User: The target is a GreA/GreB family elongation factor from Pseudomonas typographi.

Target sequence: MNKPLLIAQIIATLEQDHQVALRSVQTAREAATHEQSKAENKYDTRGLEASYLAHGQARRLEEISQALARYRTWTPAEHDPALGIRVGDLLRLAGPGGQPQWLFLGLDAAGLTLVAEFGPCTVITTQSPLGQALRGQGEGDNVSLALAGGVRAYSILEVY

Starting minibinder: MTLSERLIEFLEKEVLSNKYFDLAKNRYEYSVEVLEKVIKENGLSSEAGEEFKERIKKHLENMV

This is the structural model for those sequences.
């Protein structure tokens, strides 16, 4: 498995997201500094909404920048079956419908979609229920998540 | 549309616009703080806010 190529794709995607976020921050600053609101009433939330949006765009830019910095300096260790699944491992799972999926347990940007030679792959992290449940497990193990929508069961097919 | 309904619609849209889990989760947590402050300051019903929290928690559970 070529993890350097996966990480390169993560970085390239985050670099694109960084450019979008930078433009969004500029747009949000312009909107927040624009005076003139024509309609005012006791339920007028436009000032709150503009401030919330500007703050959120700035926060998003910072978080993407931090994720980039982490990935750019990262060389994951090889999978060690004695330690079980940990950050840097590439996983193949069978989910509730039995459909196999590829997951990369990364540093950040859970939900980011990659294209690899074996097919599509999704980044996960230890911050979500699935990532938390997978830590320390191994090939052939089963994990179950108790979620609001019910129990989801997964089988760990392969770990790299 | 009421004040809380309009604000919730705006906040929900902003949370759902985040494609990465940690971004969406952080945005959600701040949105709850903002929403609860507005509800308390204006003496509004908290029912729509509880429905908002339930919808977003389900969304986050389904991301990854």
């Amino acid at each position: 498995m070529n993890k350097p190529l996966l990480i390169a794709q993560i970085i390239a995607t985050l670099e694109q997201d960084h450019q979008v976020a930078l433009r969004s921050v500029q747009t949000a600053r312009e909107a927040a500094t624009h005076e003139q609101s024509k309609a005012e009433n006791k339920y007028d939330t436009r000032g709150l909404e503009a401030s919330y949006l500007a703050h959120g765009q700035a926060r998003r830019l910072e978080e993407i920048s931090q994720a980039l910095a982490r990935y750019r300096t990262w060389t994951p260790a090889e999978h060690d079956p004695a330690l079980g699944i940990r950050v840097g491992d590439l996983l193949r799972l069978a989910g509730p419908g039995g459909q196999p999926q590829w997951l990369f347990l990364g540093l950040d940007a859970a939900g980011l979609t990659l294209v690899a030679e074996f097919g599509p792959c999704t980044v996960i992290t230890t911050q979500s229920p699935l990532g938390q449940a997978l830590r320390g497990q191994g090939e052939g193990d089963n994990v179950s998540l108790a979620l609001a929508g019910g129990v989801r069961a997964y089988s760990i097919l392969e770990v790299y | 549309m009421t004040l809380s309904e309009r604000l919730i619609e705006f906040l929900e849209k902003e949370v759902l616009s985040n494609k990465y889990f940690d971004l969406a989760k952080n945005r959600y947590e701040y949105s709850v703080e903002v929403l609860e402050k507005v509800i308390k300051e204006n003496g509004l019903s908290s029912e729509a806010g509880e429905e908002f929290k339930e919808r977003i928690k389900k969304h986050l559970e389904n991301m990854v």

Reply: All structures and binding changes here are computed predictions, with nothing measured in a lab.

User: The first step is Leu11 to Ile, in the binder's first helix, where leucine rests against target Tyr52. Is the predicted binder stronger or weaker?

Reply: Stronger, so this becomes the baseline. Isoleucine meets the same tyrosine; its branched shape may fit the ring better.

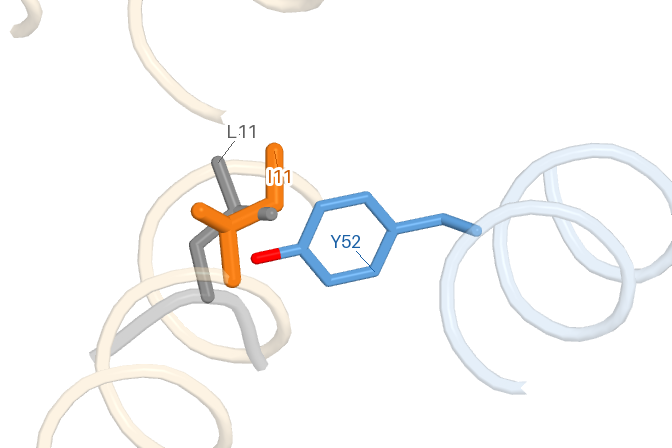
Leu11 to Ile beside target Tyr52, with the old side chain gray, the new one orange and the target blue. In every panel, a dashed line is a polar contact in that particular model; some don't hold up in repeat predictions, and the text doesn't count them.

User: Binder Phe21, in the second helix, lies against target Gln127, Ser128 and Pro129, with a backbone hydrogen bond to Ala110. Is Phe21 to Lys predicted to strengthen or weaken binding?

Reply: To weaken it greatly. No reliable binding arrangement emerges, probably because a charged, flexible chain cannot replace the ring's packing.

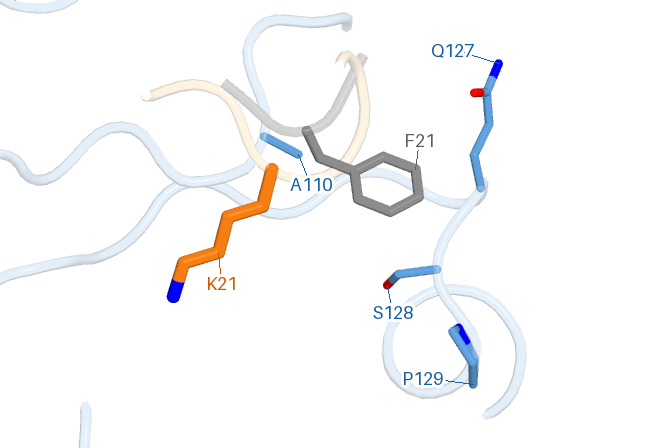
Phe21 to Lys near target Ala110, Gln127, Ser128 and Pro129.

User: Binder Ile11 touches target Tyr52. With Ile11 to Ala, is predicted binding more or less avid?

Reply: Far less avid. Alanine still reaches the tyrosine, but likely covers too little of it.

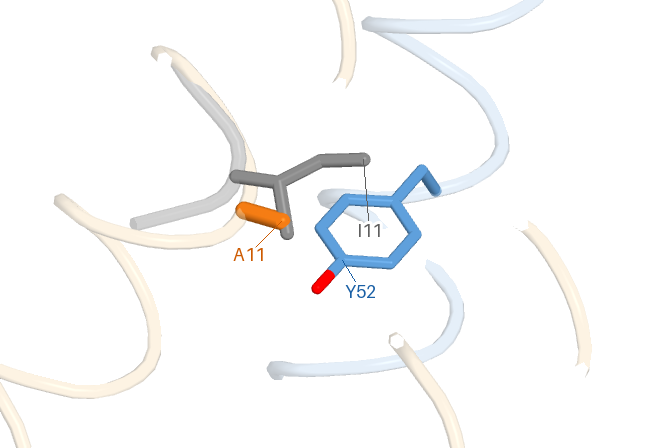
Ile11 to Ala beside target Tyr52.

User: Binder Glu61, in the third helix, touches target Leu147 and hydrogen-bonds to the Ala148 backbone. If I introduce Glu61 to Leu, does predicted binding drop?

Reply: No, it holds steady, and the baseline stays. Leucine meets target Pro129 and Leu147, perhaps offsetting the lost hydrogen bond.

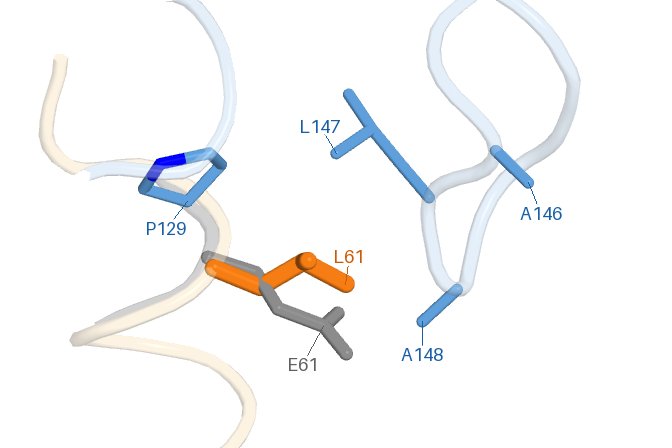
Glu61 to Leu near target Pro129, Leu147 and Ala148.

User: Binder Asn26, in the second helix, hydrogen-bonds to target Glu63. Does Asn26 to Asp give a stronger or weaker predicted binder?

Reply: A much weaker one, with no dependable placement. Aspartate presumably swaps a hydrogen-bond donor for a charge that repels the glutamate.

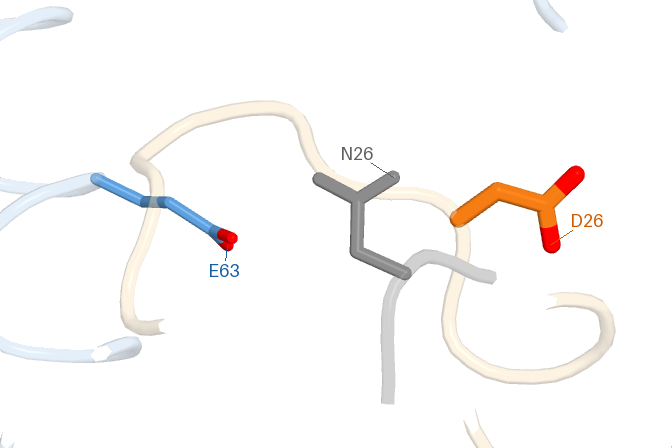
Asn26 to Asp, overlaid on the baseline pose, beside target Glu63.

User: Back at binder Glu61, which contacts target Leu147 and Ala148, is Glu61 to Ile predicted to help or hurt?

Reply: Neither, so glutamate stays. Isoleucine only grazes that patch, suggesting this position contributes little.

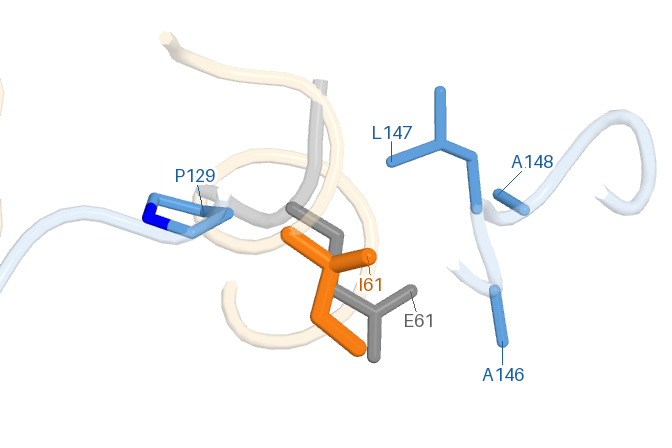
Glu61 to Ile near target Pro129, Leu147 and Ala148.

User: Binder Phe10, in the first helix, sits against target Glu49 and Tyr52. Is Phe10 to Lys expected to bind more or less avidly?

Reply: Less avidly. Lysine keeps the glutamate contact but loses the tyrosine, so ring packing seems worth more than a complementary charge.

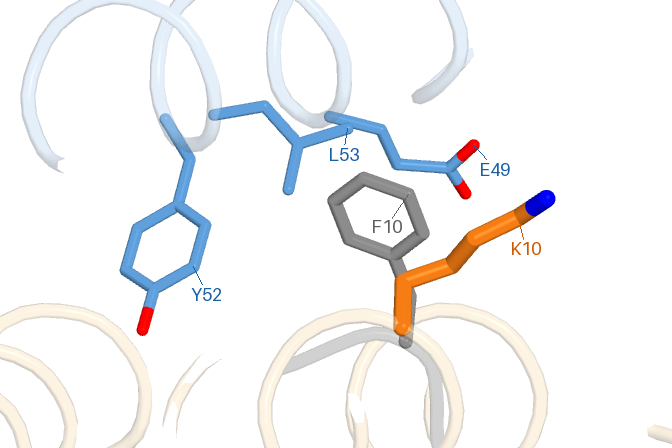
Phe10 to Lys near target Glu49, Tyr52 and Leu53.

User: Binder Asp22, in the second helix, sits close to another negative charge, target Asp108. With Asp22 to His, does predicted binding go down?

Reply: Yes, sharply, and the binder finds no convincing position. Removing the like charge might seem helpful, but histidine may be too bulky here.

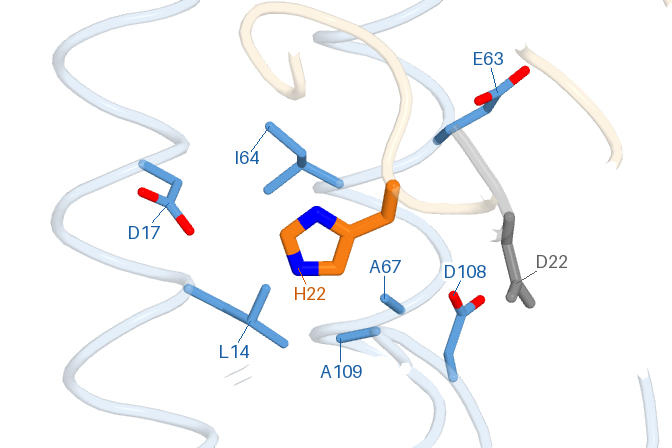
Asp22 to His, overlaid on the baseline pose, near target Glu63, Asp108 and Ala109.

User: Next is Phe21 to Tyr, where the binder meets target Ala110 and Gln127 through Pro129. Is the predicted binder stronger or weaker?

Reply: About equivalent, so phenylalanine stays. Tyrosine keeps those contacts and also packs against Ala110, suggesting either ring serves.

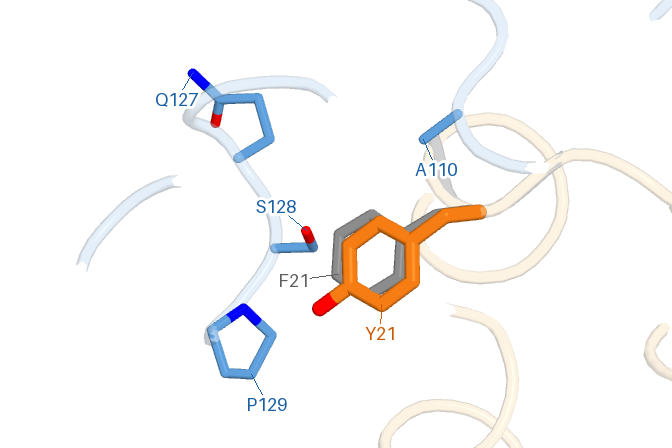
Phe21 to Tyr near target Ala110, Gln127, Ser128 and Pro129.

User: Binder Arg6, in the first helix, hydrogen-bonds to target Thr45 and forms a salt bridge with Glu49. Is Arg6 to Lys predicted to strengthen or weaken binding?

Reply: To strengthen it, making this the baseline. Lysine gives up both bonds and simply rests on Thr45. Farther off, binder Asp22 gains hydrogen bonds to the backbone of target Ala109 and Ala110, so the benefit may come from how the whole binder settles.

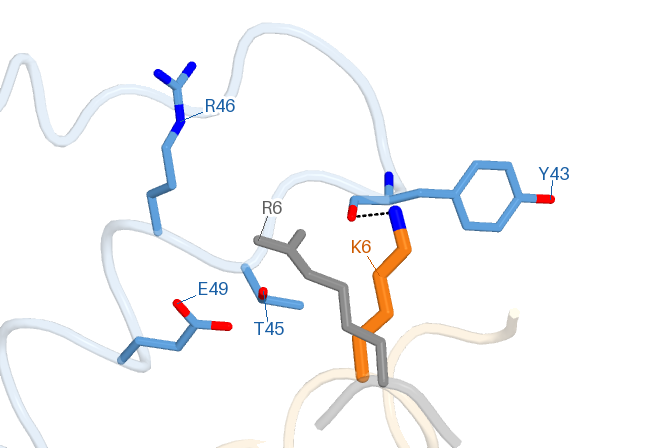
Arg6 to Lys near target Thr45 and Glu49.

User: Binder Leu23, in the second helix, nestles against target Arg60, Glu63 and Ile64. Is Leu23 to Tyr modelled as more or less avid?

Reply: Less avid. Tyrosine hydrogen-bonds to target Asp108 and the Glu63 backbone but leaves Arg60 and Ile64, while binder Asp22 loses its bond to target Ala109. The larger ring probably disturbs the fit.

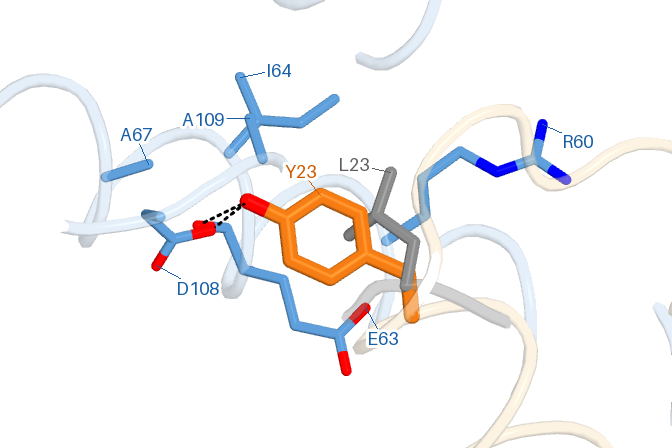
Leu23 to Tyr near target Arg60, Glu63, Ile64 and Asp108.

User: Binder Lys19, in the loop after the first helix, forms a salt bridge with target Asp17. Does Lys19 to Arg lower predicted binding?

Reply: No, it stays about level, and lysine remains. Arginine loses the bridge and just brushes target Ala110 and Gly111, so that pairing looks dispensable, at least with the positive charge kept.

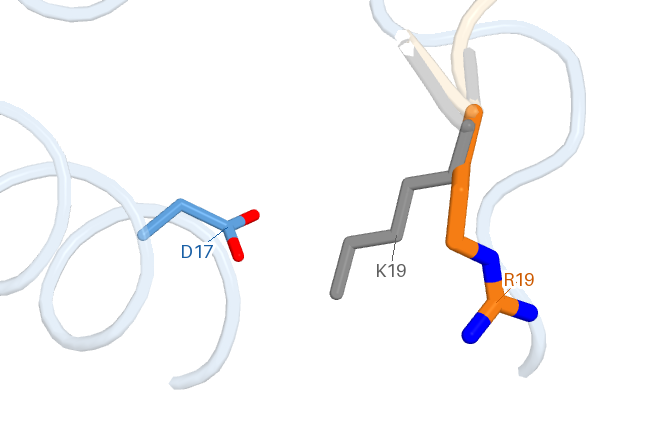
Lys19 to Arg near target Asp17.

User: What about Phe21 to Glu, replacing the binder's ring against target Gln127 through Pro129: a stronger or weaker predicted binder?

Reply: Far weaker, without a trustworthy pose. Both charges fare badly here, which points to a need for the ring.

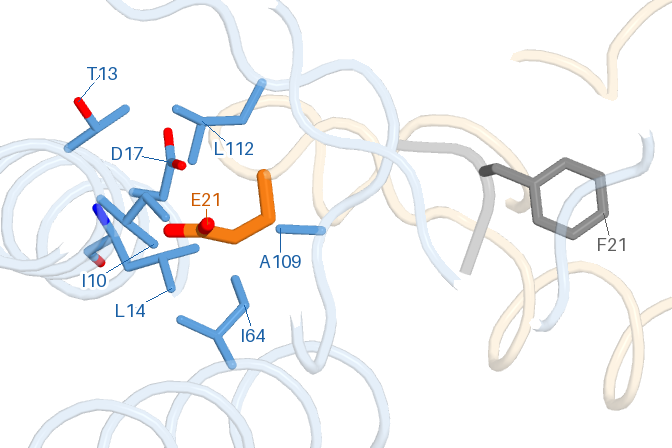
Phe21 to Glu, overlaid on the baseline pose, near target Leu14, Asp17, Ala109 and Leu112.

User: Binder Asn26 donates its hydrogen bond to target Glu63. Is Asn26 to Arg predicted to strengthen or weaken binding?

Reply: To weaken it greatly, despite a new salt bridge with Glu63. Binder Leu23 loses target Ile64, and binder Arg27 loses its bond to target Gln57. Taken with the aspartate result, this suggests the site suits a compact, neutral donor.

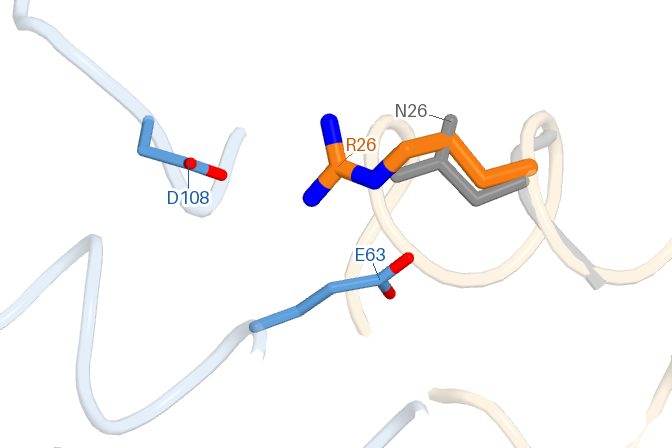
Asn26 to Arg near target Glu63 and Asp108.

User: Binder Lys6 rests on target Thr45. Is Lys6 to Leu expected to bind more or less avidly?

Reply: Less avidly. Leucine touches the same threonine, but binder Leu3 loses it, and binder Asp22 loses its bond to target Ala109. Local contacts don't explain why lysine beats both leucine and arginine.

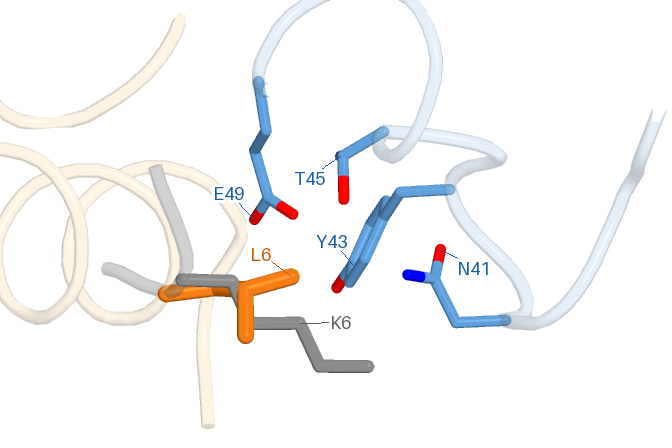
Lys6 to Leu near target Thr45 and Glu49.

User: Binder Val15, in the first helix, only skims target Tyr52. If I introduce Val15 to Tyr, does predicted binding fall?

Reply: Yes, steeply, leaving no credible complex. There may be no room for a large ring.

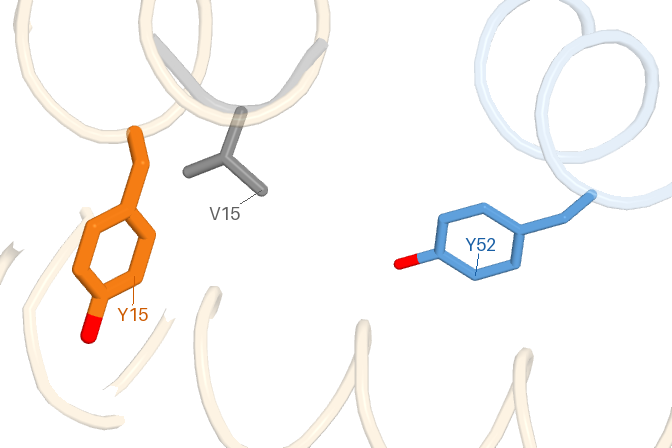
Val15 to Tyr beside target Tyr52.

User: Binder Tyr20, in the loop, hydrogen-bonds to target Asp17 and lies against Ala109, Gly111 and Leu112. Does Tyr20 to Leu make a stronger or weaker predicted binder?

Reply: A much weaker one. Leucine keeps only Gly111. Binder Lys19 also loses its salt bridge and Phe21 its backbone bond, so the tyrosine probably anchors this whole stretch.

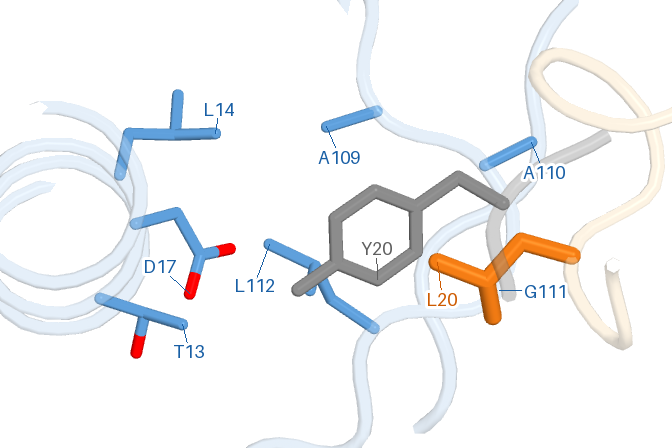
Tyr20 to Leu near target Asp17, Ala109, Gly111 and Leu112.

User: Binder Lys19 pairs with target Asp17. Is Lys19 to Glu predicted to strengthen or weaken binding?

Reply: To weaken it greatly, with no well-defined pose. Since arginine manages without the bridge, repulsion from Asp17 is a likelier cause than the lost pairing.

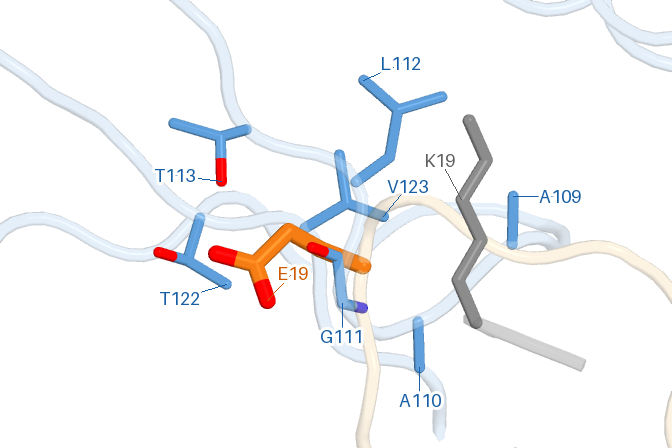
Lys19 to Glu, overlaid on the baseline pose, near target Ala110, Gly111 and Leu112.

User: Which design is best overall?

Reply: The one carrying Leu11 to Ile and Arg6 to Lys, which has a confidently modelled interface and is predicted to bind far better than the start.

Final sequence: MTLSEKLIEFIEKEVLSNKYFDLAKNRYEYSVEVLEKVIKENGLSSEAGEEFKERIKKHLENMV

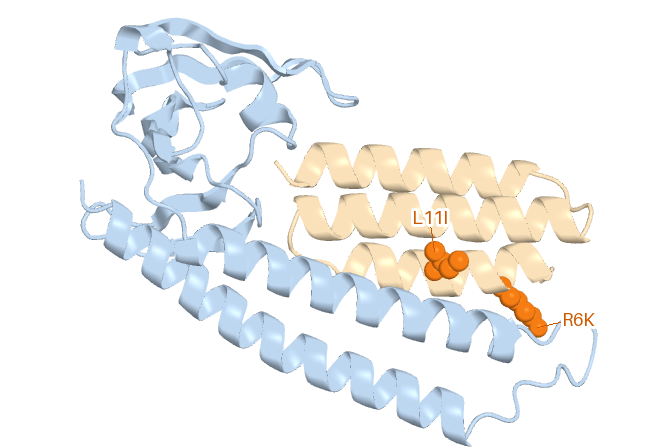
The final complex, with the target pale blue, the binder pale orange and the side chains changed from the start as orange spheres.

User: What does this target want from a binder?

Reply: The predictions favor nonpolar cover for target Tyr52, with a ring at binder position 10 and isoleucine at 11, ahead of leucine and far ahead of alanine. Nearby, they prefer valine to tyrosine at 15, and lysine at 6 beside target Thr45.

They also favor an aromatic pair in the binder: Tyr20, bonded to target Asp17, and phenylalanine or tyrosine at 21, against target Gln127 through Pro129. Around that pair, they favor a positive charge at binder position 19, aspartate at 22, leucine at 23 against target Ile64, and asparagine at 26 facing target Glu63. Binder position 61 tolerates either glutamate or a nonpolar side chain.

The edits to avoid are those that replace interface rings with charges, put acids opposite target Asp17 or Glu63, or add bulk at binder positions 15, 22, 23 or 26. An extra salt bridge or hydrogen bond does not by itself improve predicted binding; the surrounding fit appears to matter more.